# Substitutions in a minibinder against THEM4

The target is the acyl-coenzyme A thioesterase THEM4 from Desulfocapsaceae.

Target sequence: MKKEAVIQSPGSHDGCVVCGRNNPFSLGLQFYSTGAEGVEGSFVGGPHLQGYAGILHGGVISAVLDSAMVHCLLQRNIKAVTADLRVRFLHSIPCSSQVTIRAWLTCAVSTLYEVKAEAWVDGRRMAKAQAKFMQSEDVE

Starting binder: SKYGPPGSKPYRIYQQGMQETQNIMIPMADPMTELNETFRDGGDPRKLRRLKKIFKKFLKLAKKLLKKYPDNEHAIALLQFVKNTIKRI

Computed backbone of the complex, before any changes:
Amino acid sequence: MKKEAVIQSPGSHDGCVVCGRNNPFSLGLQFYSTGAEGVEGSFVGGPHLQGYAGILHGGVISAVLDSAMVHCLLQRNIKAVTADLRVRFLHSIPCSSQVTIRAWLTCAVSTLYEVKAEAWVDGRRMAKAQAKFMQSEDVE
Amino acid sequence: SKYGPPGSKPYRIYQQGMQETQNIMIPMADPMTELNETFRDGGDPRKLRRLKKIFKKFLKLAKKLLKKYPDNEHAIALLQFVKNTIKRI
Repeated sequence: MKKEAVIQSPGSHDGCVVCGRNNPFSLGLQFYSTGAEGVEGSFVGGPHLQGYAGILHGGVISAVLDSAMVHCLLQRNIKAVTADLRVRFLHSIPCSSQVTIRAWLTCAVSTLYEVKAEAWVDGRRMAKAQAKFMQSEDVE
Repeated sequence: SKYGPPGSKPYRIYQQGMQETQNIMIPMADPMTELNETFRDGGDPRKLRRLKKIFKKFLKLAKKLLKKYPDNEHAIALLQFVKNTIKRI
């Protein structure tokens, strides 16, 4: 079942605004493995998440895309920090939409990682991201 | 690190090799995505042939990088990553 494939995050994420279990303002987003390279999750938005009236805030979209990419690395037990994040917003997302987030690892070279992510609504790609991560012993 | 303290010449060479490795990894992300999609969709031979040509270009870049930084762990790993990717095709 999908619950058994849920990616477990370390305790340092308990307060995370995207996936934290101990943050009452968190989206509570859970990510499931789609294979060794990828993850998927979904959430339903709301008025609390709008930027422009009725439109999902771009910062929220960026946060969930980054979280998905981090989970690609977490499922491989890789401790890494985001070195940069590029997000391209293709279409406005109504703030009440059900949003599917997908991410996948593209390149793992020594301590360097390239990861991509996408946000989807009703079978349409609404945003995409690419980030580079660097392995770090200073994070949990 | 075996490369010495920050600011030293060996450390600067290490960081340059790492940076140039990343500069090759960035444009490789899209071809890698397409390759993984192609395998998932049944391995269309025409797409795989085109992708192999693309990765052979990255192989040339990885070899050039390793000649410039012969002891750099990132350059070594990049070359092996590209070789392994081509072998999958």

All structures and binding outcomes here come from computation, not from experiment.

## Helices 1 and 3 against the target's strands

Step 1. How does the binder respond to M28F+N36M, both in helix 1?

Result: It ranks far worse. Originally, M28 rests on target C107 and N36 only grazes target L105. The variant cannot be placed reliably on the target, and neither substitution can be blamed alone.

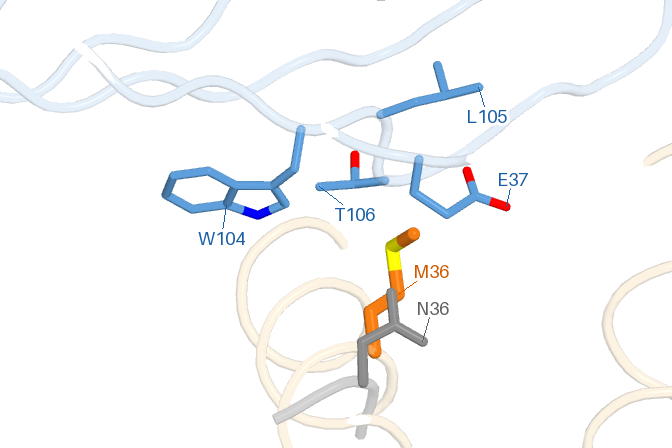
N36M overlaid on the earlier pose near target E37, W104, L105 and T106, with the old side chain gray, the new one orange and target residues blue. In every panel, a dashed line is a polar contact in that particular model; a bond that most other predictions lack is treated as absent in the text.

Step 2. What does Q22V+F81Y do across helices 1 and 3?

Result: Predicted binding is greatly reduced. In the current lead, Q22 lies against target L112, and F81 against target C107 and V109. No dependable pose emerges to show which change matters.

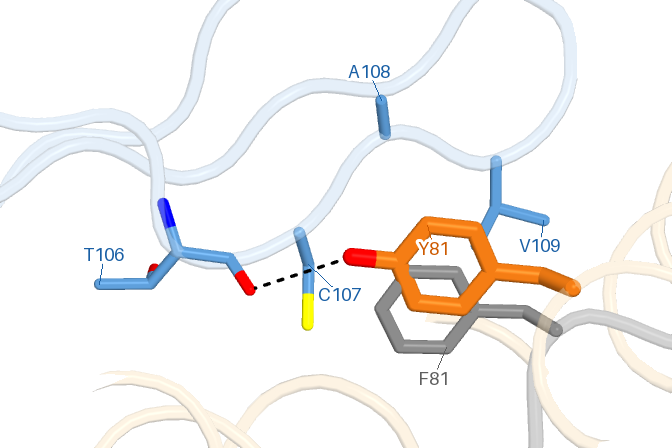
F81Y beside target T106, C107, A108 and V109.

Step 3. How does D30N in helix 1 fare?

Result: It underperforms in silico by a wide margin. D30 forms a salt bridge with target K116, whereas the variant's placement is uncertain. Asparagine is similar in size but neutral, which suggests that the charge matters.

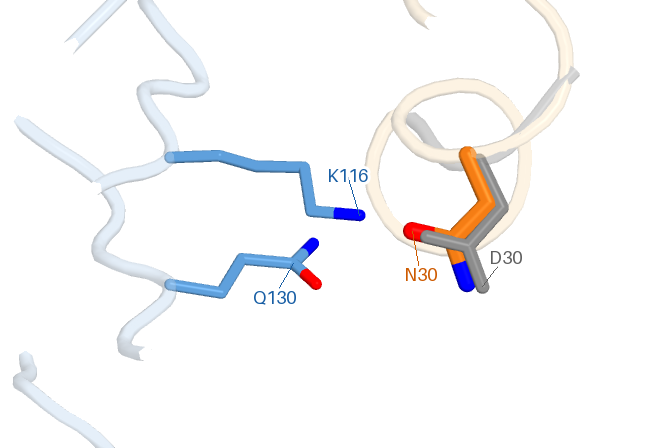
D30N overlaid on the earlier pose near target K116 and Q130.

Step 4. What follows from M32Q in helix 1?

Result: The design ranks much worse. M32 leans on target T106, and the glutamine variant has no trustworthy pose. A polar amide may be a poor replacement for that nonpolar contact.

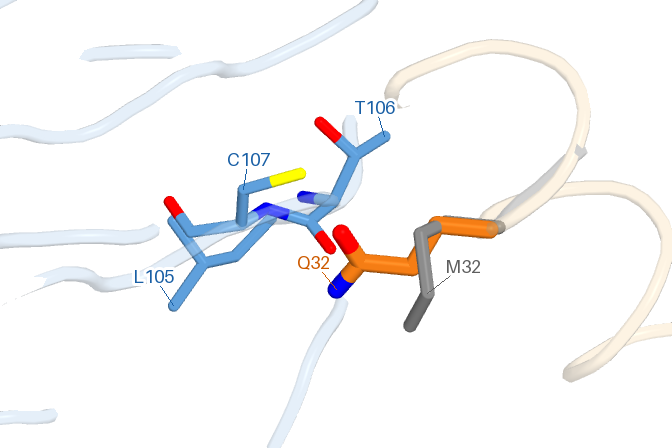
M32Q overlaid on the earlier pose near target L105, T106 and C107.

Step 5. What about M32Y?

Result: Predicted binding drops sharply, again with no reliable placement. As both an amide and a ring do poorly, the site by target T106 may prefer methionine's mix of flexibility and hydrophobicity. The starting design remains the current lead.

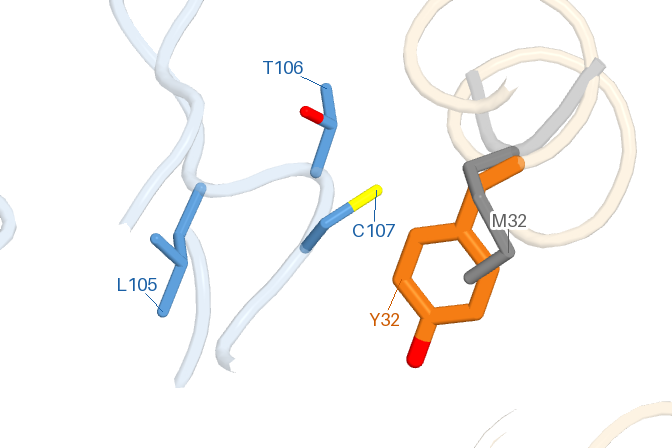
M32Y overlaid on the earlier pose near target L105, T106 and C107.

Step 6. What is the effect of T33D in helix 1?

Result: Predicted binding is essentially unchanged, so T33 stays. Aspartate keeps the hydrogen bond to target W104 and adds a salt bridge with target K116. However, it no longer packs against W104, and binder M32 loses target T106. These gains and losses may cancel.

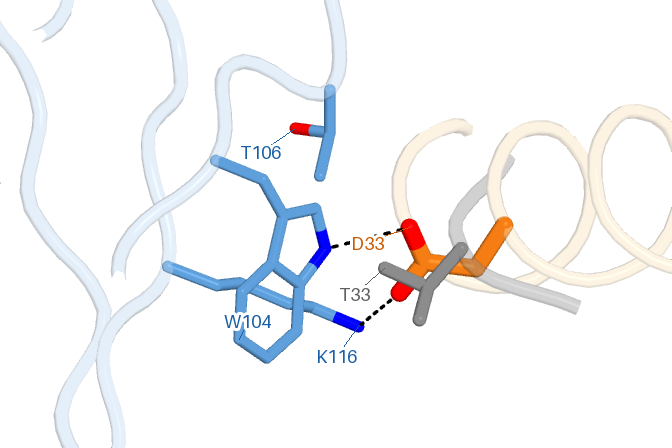
T33D with target W104, T106 and K116.

## Helix 1 near target Q130 and K132

Step 7. How does Q22F+A29S compare with the current lead?

Result: It ranks better and becomes the current lead. F22 keeps glutamine's contact with target L112 and also reaches K132 and M134, whose long side chains offer nonpolar surface. Binder S29 sits on target T106 as alanine did, adding hydrogen bonds to T106 and Q130. Binder M25 loses target E114. Either substitution, or both, could supply the gain.

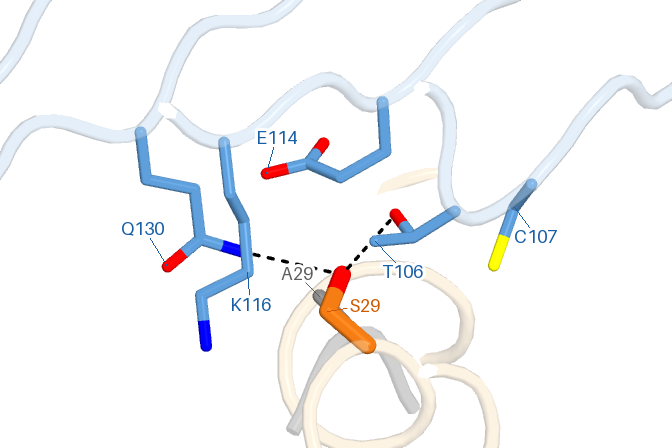
A29S among target T106, C107, E114, K116 and Q130.

Step 8. What happens with F22W?

Result: Predicted binding is improved, and W22 is carried forward. It retains target L112 and K132 while trading M134 for Y113 and F133, so the indole may fit this patch better than a phenyl ring. Elsewhere, binder E73 gains a hydrogen bond to target S110, binder M28 leaves target C107, and binder S29 loses its hydrogen bond to target T106.

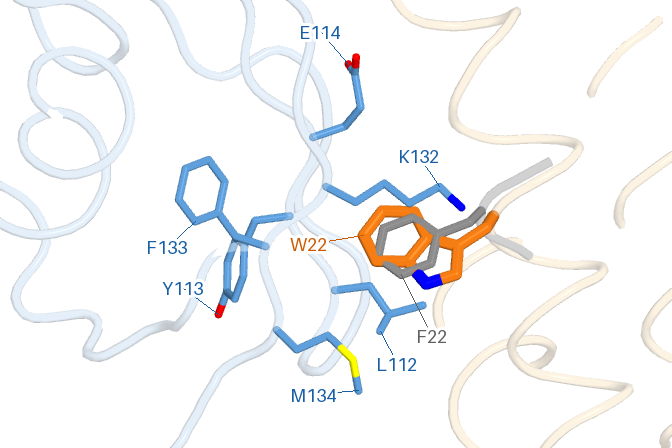
F22W with target L112, Y113, E114, K132, F133 and M134.

Step 9. Where does S29F rank?

Result: It ranks about level, and S29 stays. Serine's contacts with target T106 and Q130 give way to a ring touching C107, A108, V109, L112, Y113, E114 and K132. The binder shifts, and its M18 and T21 lose target L112. The new packing appears to rearrange the interface without net benefit.

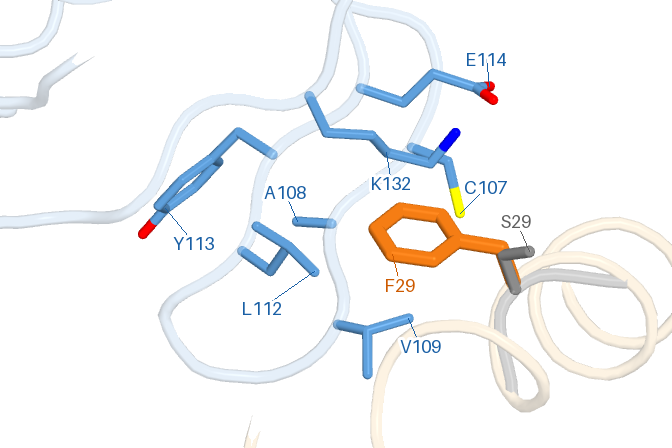
S29F, with the old binder overlaid on the new pose, near target C107, V109, L112, E114 and K132.

Step 10. What does I26E do?

Result: It outperforms the current lead in silico and replaces it. Like isoleucine, glutamate lies against target K132 and has a backbone hydrogen bond with Q130, but it adds salt bridges to target R86 and K132. Pairing with these positive charges probably explains the gain. Binder M25 and M28 also regain target E114 and C107, respectively, and binder S29 recovers its hydrogen bond to target T106.

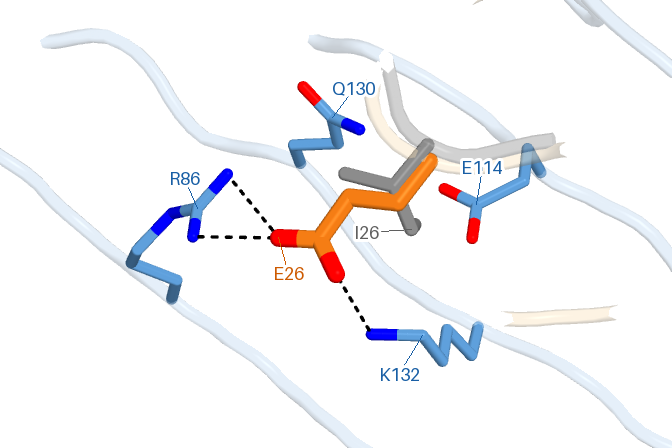
I26E with target R86, E114, Q130 and K132.

## Positions across the three helices

Step 11. How does E26P+F81Y fare?

Result: It ranks far worse. Proline touches target E114 and K132 but forfeits both salt bridges and the backbone hydrogen bond, and it may strain helix 1. Y81 keeps phenylalanine's contacts, adding target A108 and a hydrogen bond to the T106 backbone. Binder T21 loses target L112. F81Y appears in two poorly ranked pairs but never alone, so its own effect is unknown.

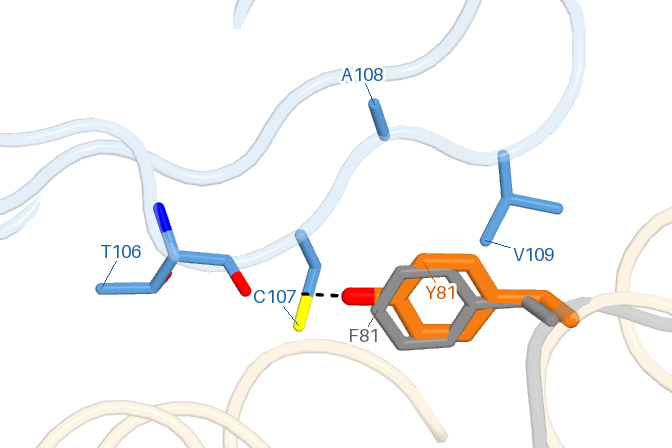
F81Y near target T106, C107, A108 and V109.

Step 12. What comes of M18I in helix 1?

Result: Predicted binding holds steady, and M18 is retained. Both side chains touch target L112 and M134, suggesting that either hydrophobic shape serves.

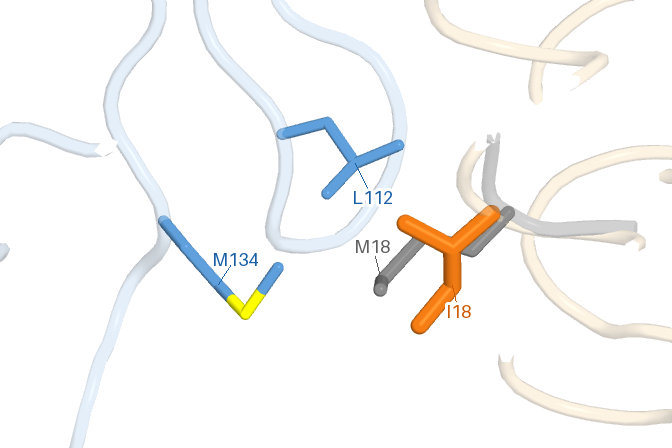
M18I beside target L112 and M134.

Step 13. How does R46K in helix 2 compare?

Result: The ranking is about the same, so R46 stays. Neither residue makes lasting contact with the target, and the positive charge is preserved.

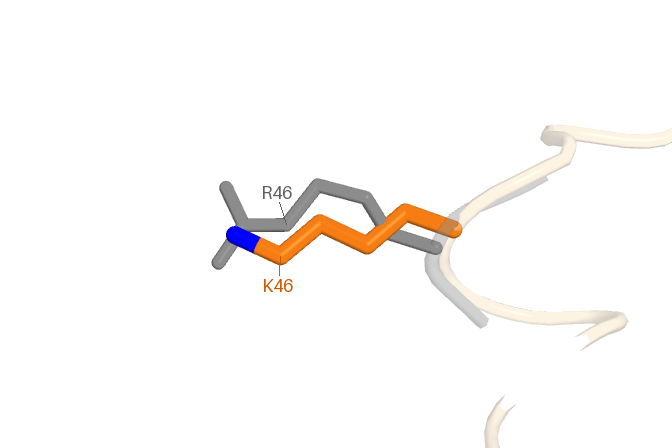
R46K, with no target residue near enough to draw.

## Along helix 1, from target L112 to W104

Step 14. What is the effect of T21M+M25R?

Result: Predicted binding is much reduced. Binder position 21 keeps its contact with target L112. M25 spans target C107, V109, L112, Y113 and E114, whereas arginine gives up packing against C107 and Y113, forms a salt bridge with E114 and hydrogen-bonds to the C107 and L112 backbones. The binder shifts, and its E26 loses the links to target R86 and Q130. A charge on this largely nonpolar patch may drive the shift, though the substitutions are not tested separately.

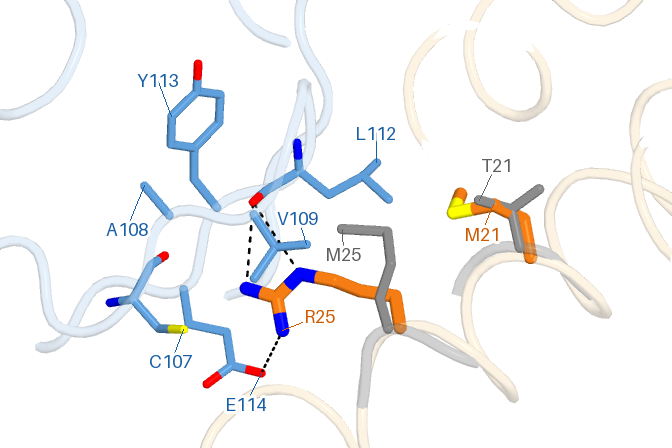
T21M+M25R, with the old binder overlaid on the new pose, near target C107, V109, L112, Y113 and E114.

Step 15. What happens with N36R?

Result: It performs about as well in silico and is not adopted. N36 has no stable target contact, while arginine reaches target W104, apparently adding little.

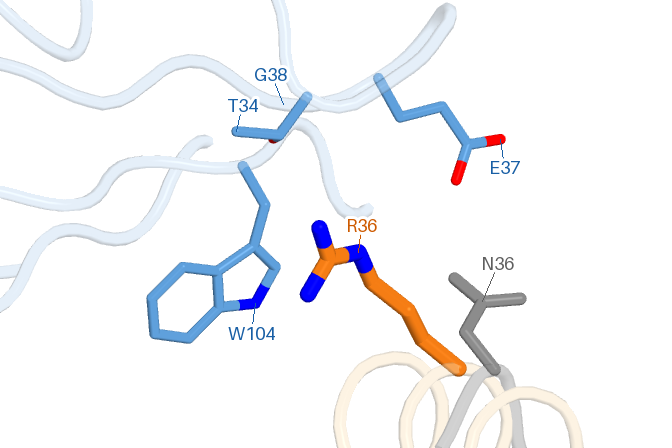
N36R near target T34, E37, G38 and W104.

Step 16. Where does W22M rank?

Result: It ranks roughly level, and W22 stays. In the current lead, tryptophan touches target A83, L112, K132, F133 and M134. Methionine keeps only L112 and K132, and binder S29 loses its hydrogen bond to target Q130. The contacts do not explain the tie, which cautions against crediting step 8 to size alone.

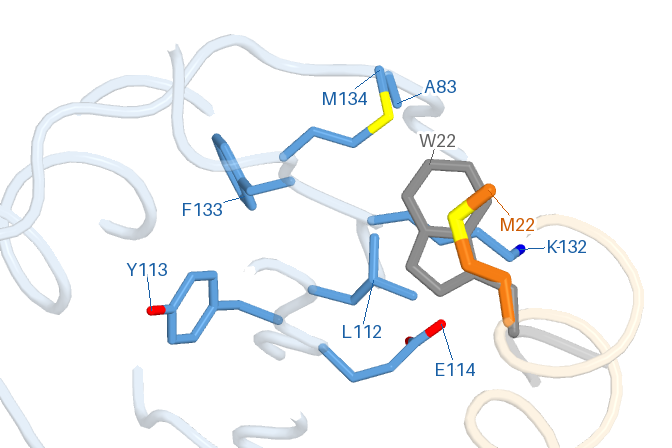
W22M among target A83, L112, K132, F133 and M134.

## The whole interface

The best design carries Q22W+I26E+A29S, from steps 7, 8 and 10. It ranks far better than the start, and its interface is predicted with confidence.

Final binder: SKYGPPGSKPYRIYQQGMQETWNIMEPMSDPMTELNETFRDGGDPRKLRRLKKIFKKFLKLAKKLLKKYPDNEHAIALLQFVKNTIKRI

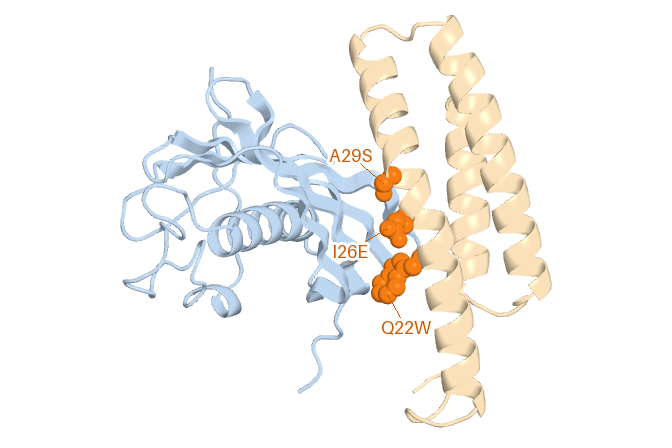
The final complex, with the target pale blue, the binder pale orange and side chains that differ from the start as orange spheres.

The predictions favor a mostly nonpolar face over target C107, V109, L112 and M134. Binder M18, T21, W22, M25 and M28 supply it from helix 1, joined by H74, A77, L78 and F81 from helix 3. Position 18 accepts methionine or isoleucine. Position 22 suits a hydrophobic side chain reaching target L112 and K132: tryptophan outranks phenylalanine, and methionine matches tryptophan in the design containing E26.

Around that face, the predictions favor acidic binder residues opposite the target's basic ones, with E26 facing R86 and K132, and D30 facing K116. Binder M32 outranks both alternatives tried beside target T106. Binder S29 and T33 provide hydrogen bonds, though each tolerates the replacement tried.

The models argue against neutralizing D30 or placing glutamine or tyrosine at binder position 32. They also disfavor M28F+N36M, Q22V+F81Y, E26P+F81Y and T21M+M25R, judged only as pairs. Extra contacts alone do not ensure better predicted binding, especially when they displace existing ones.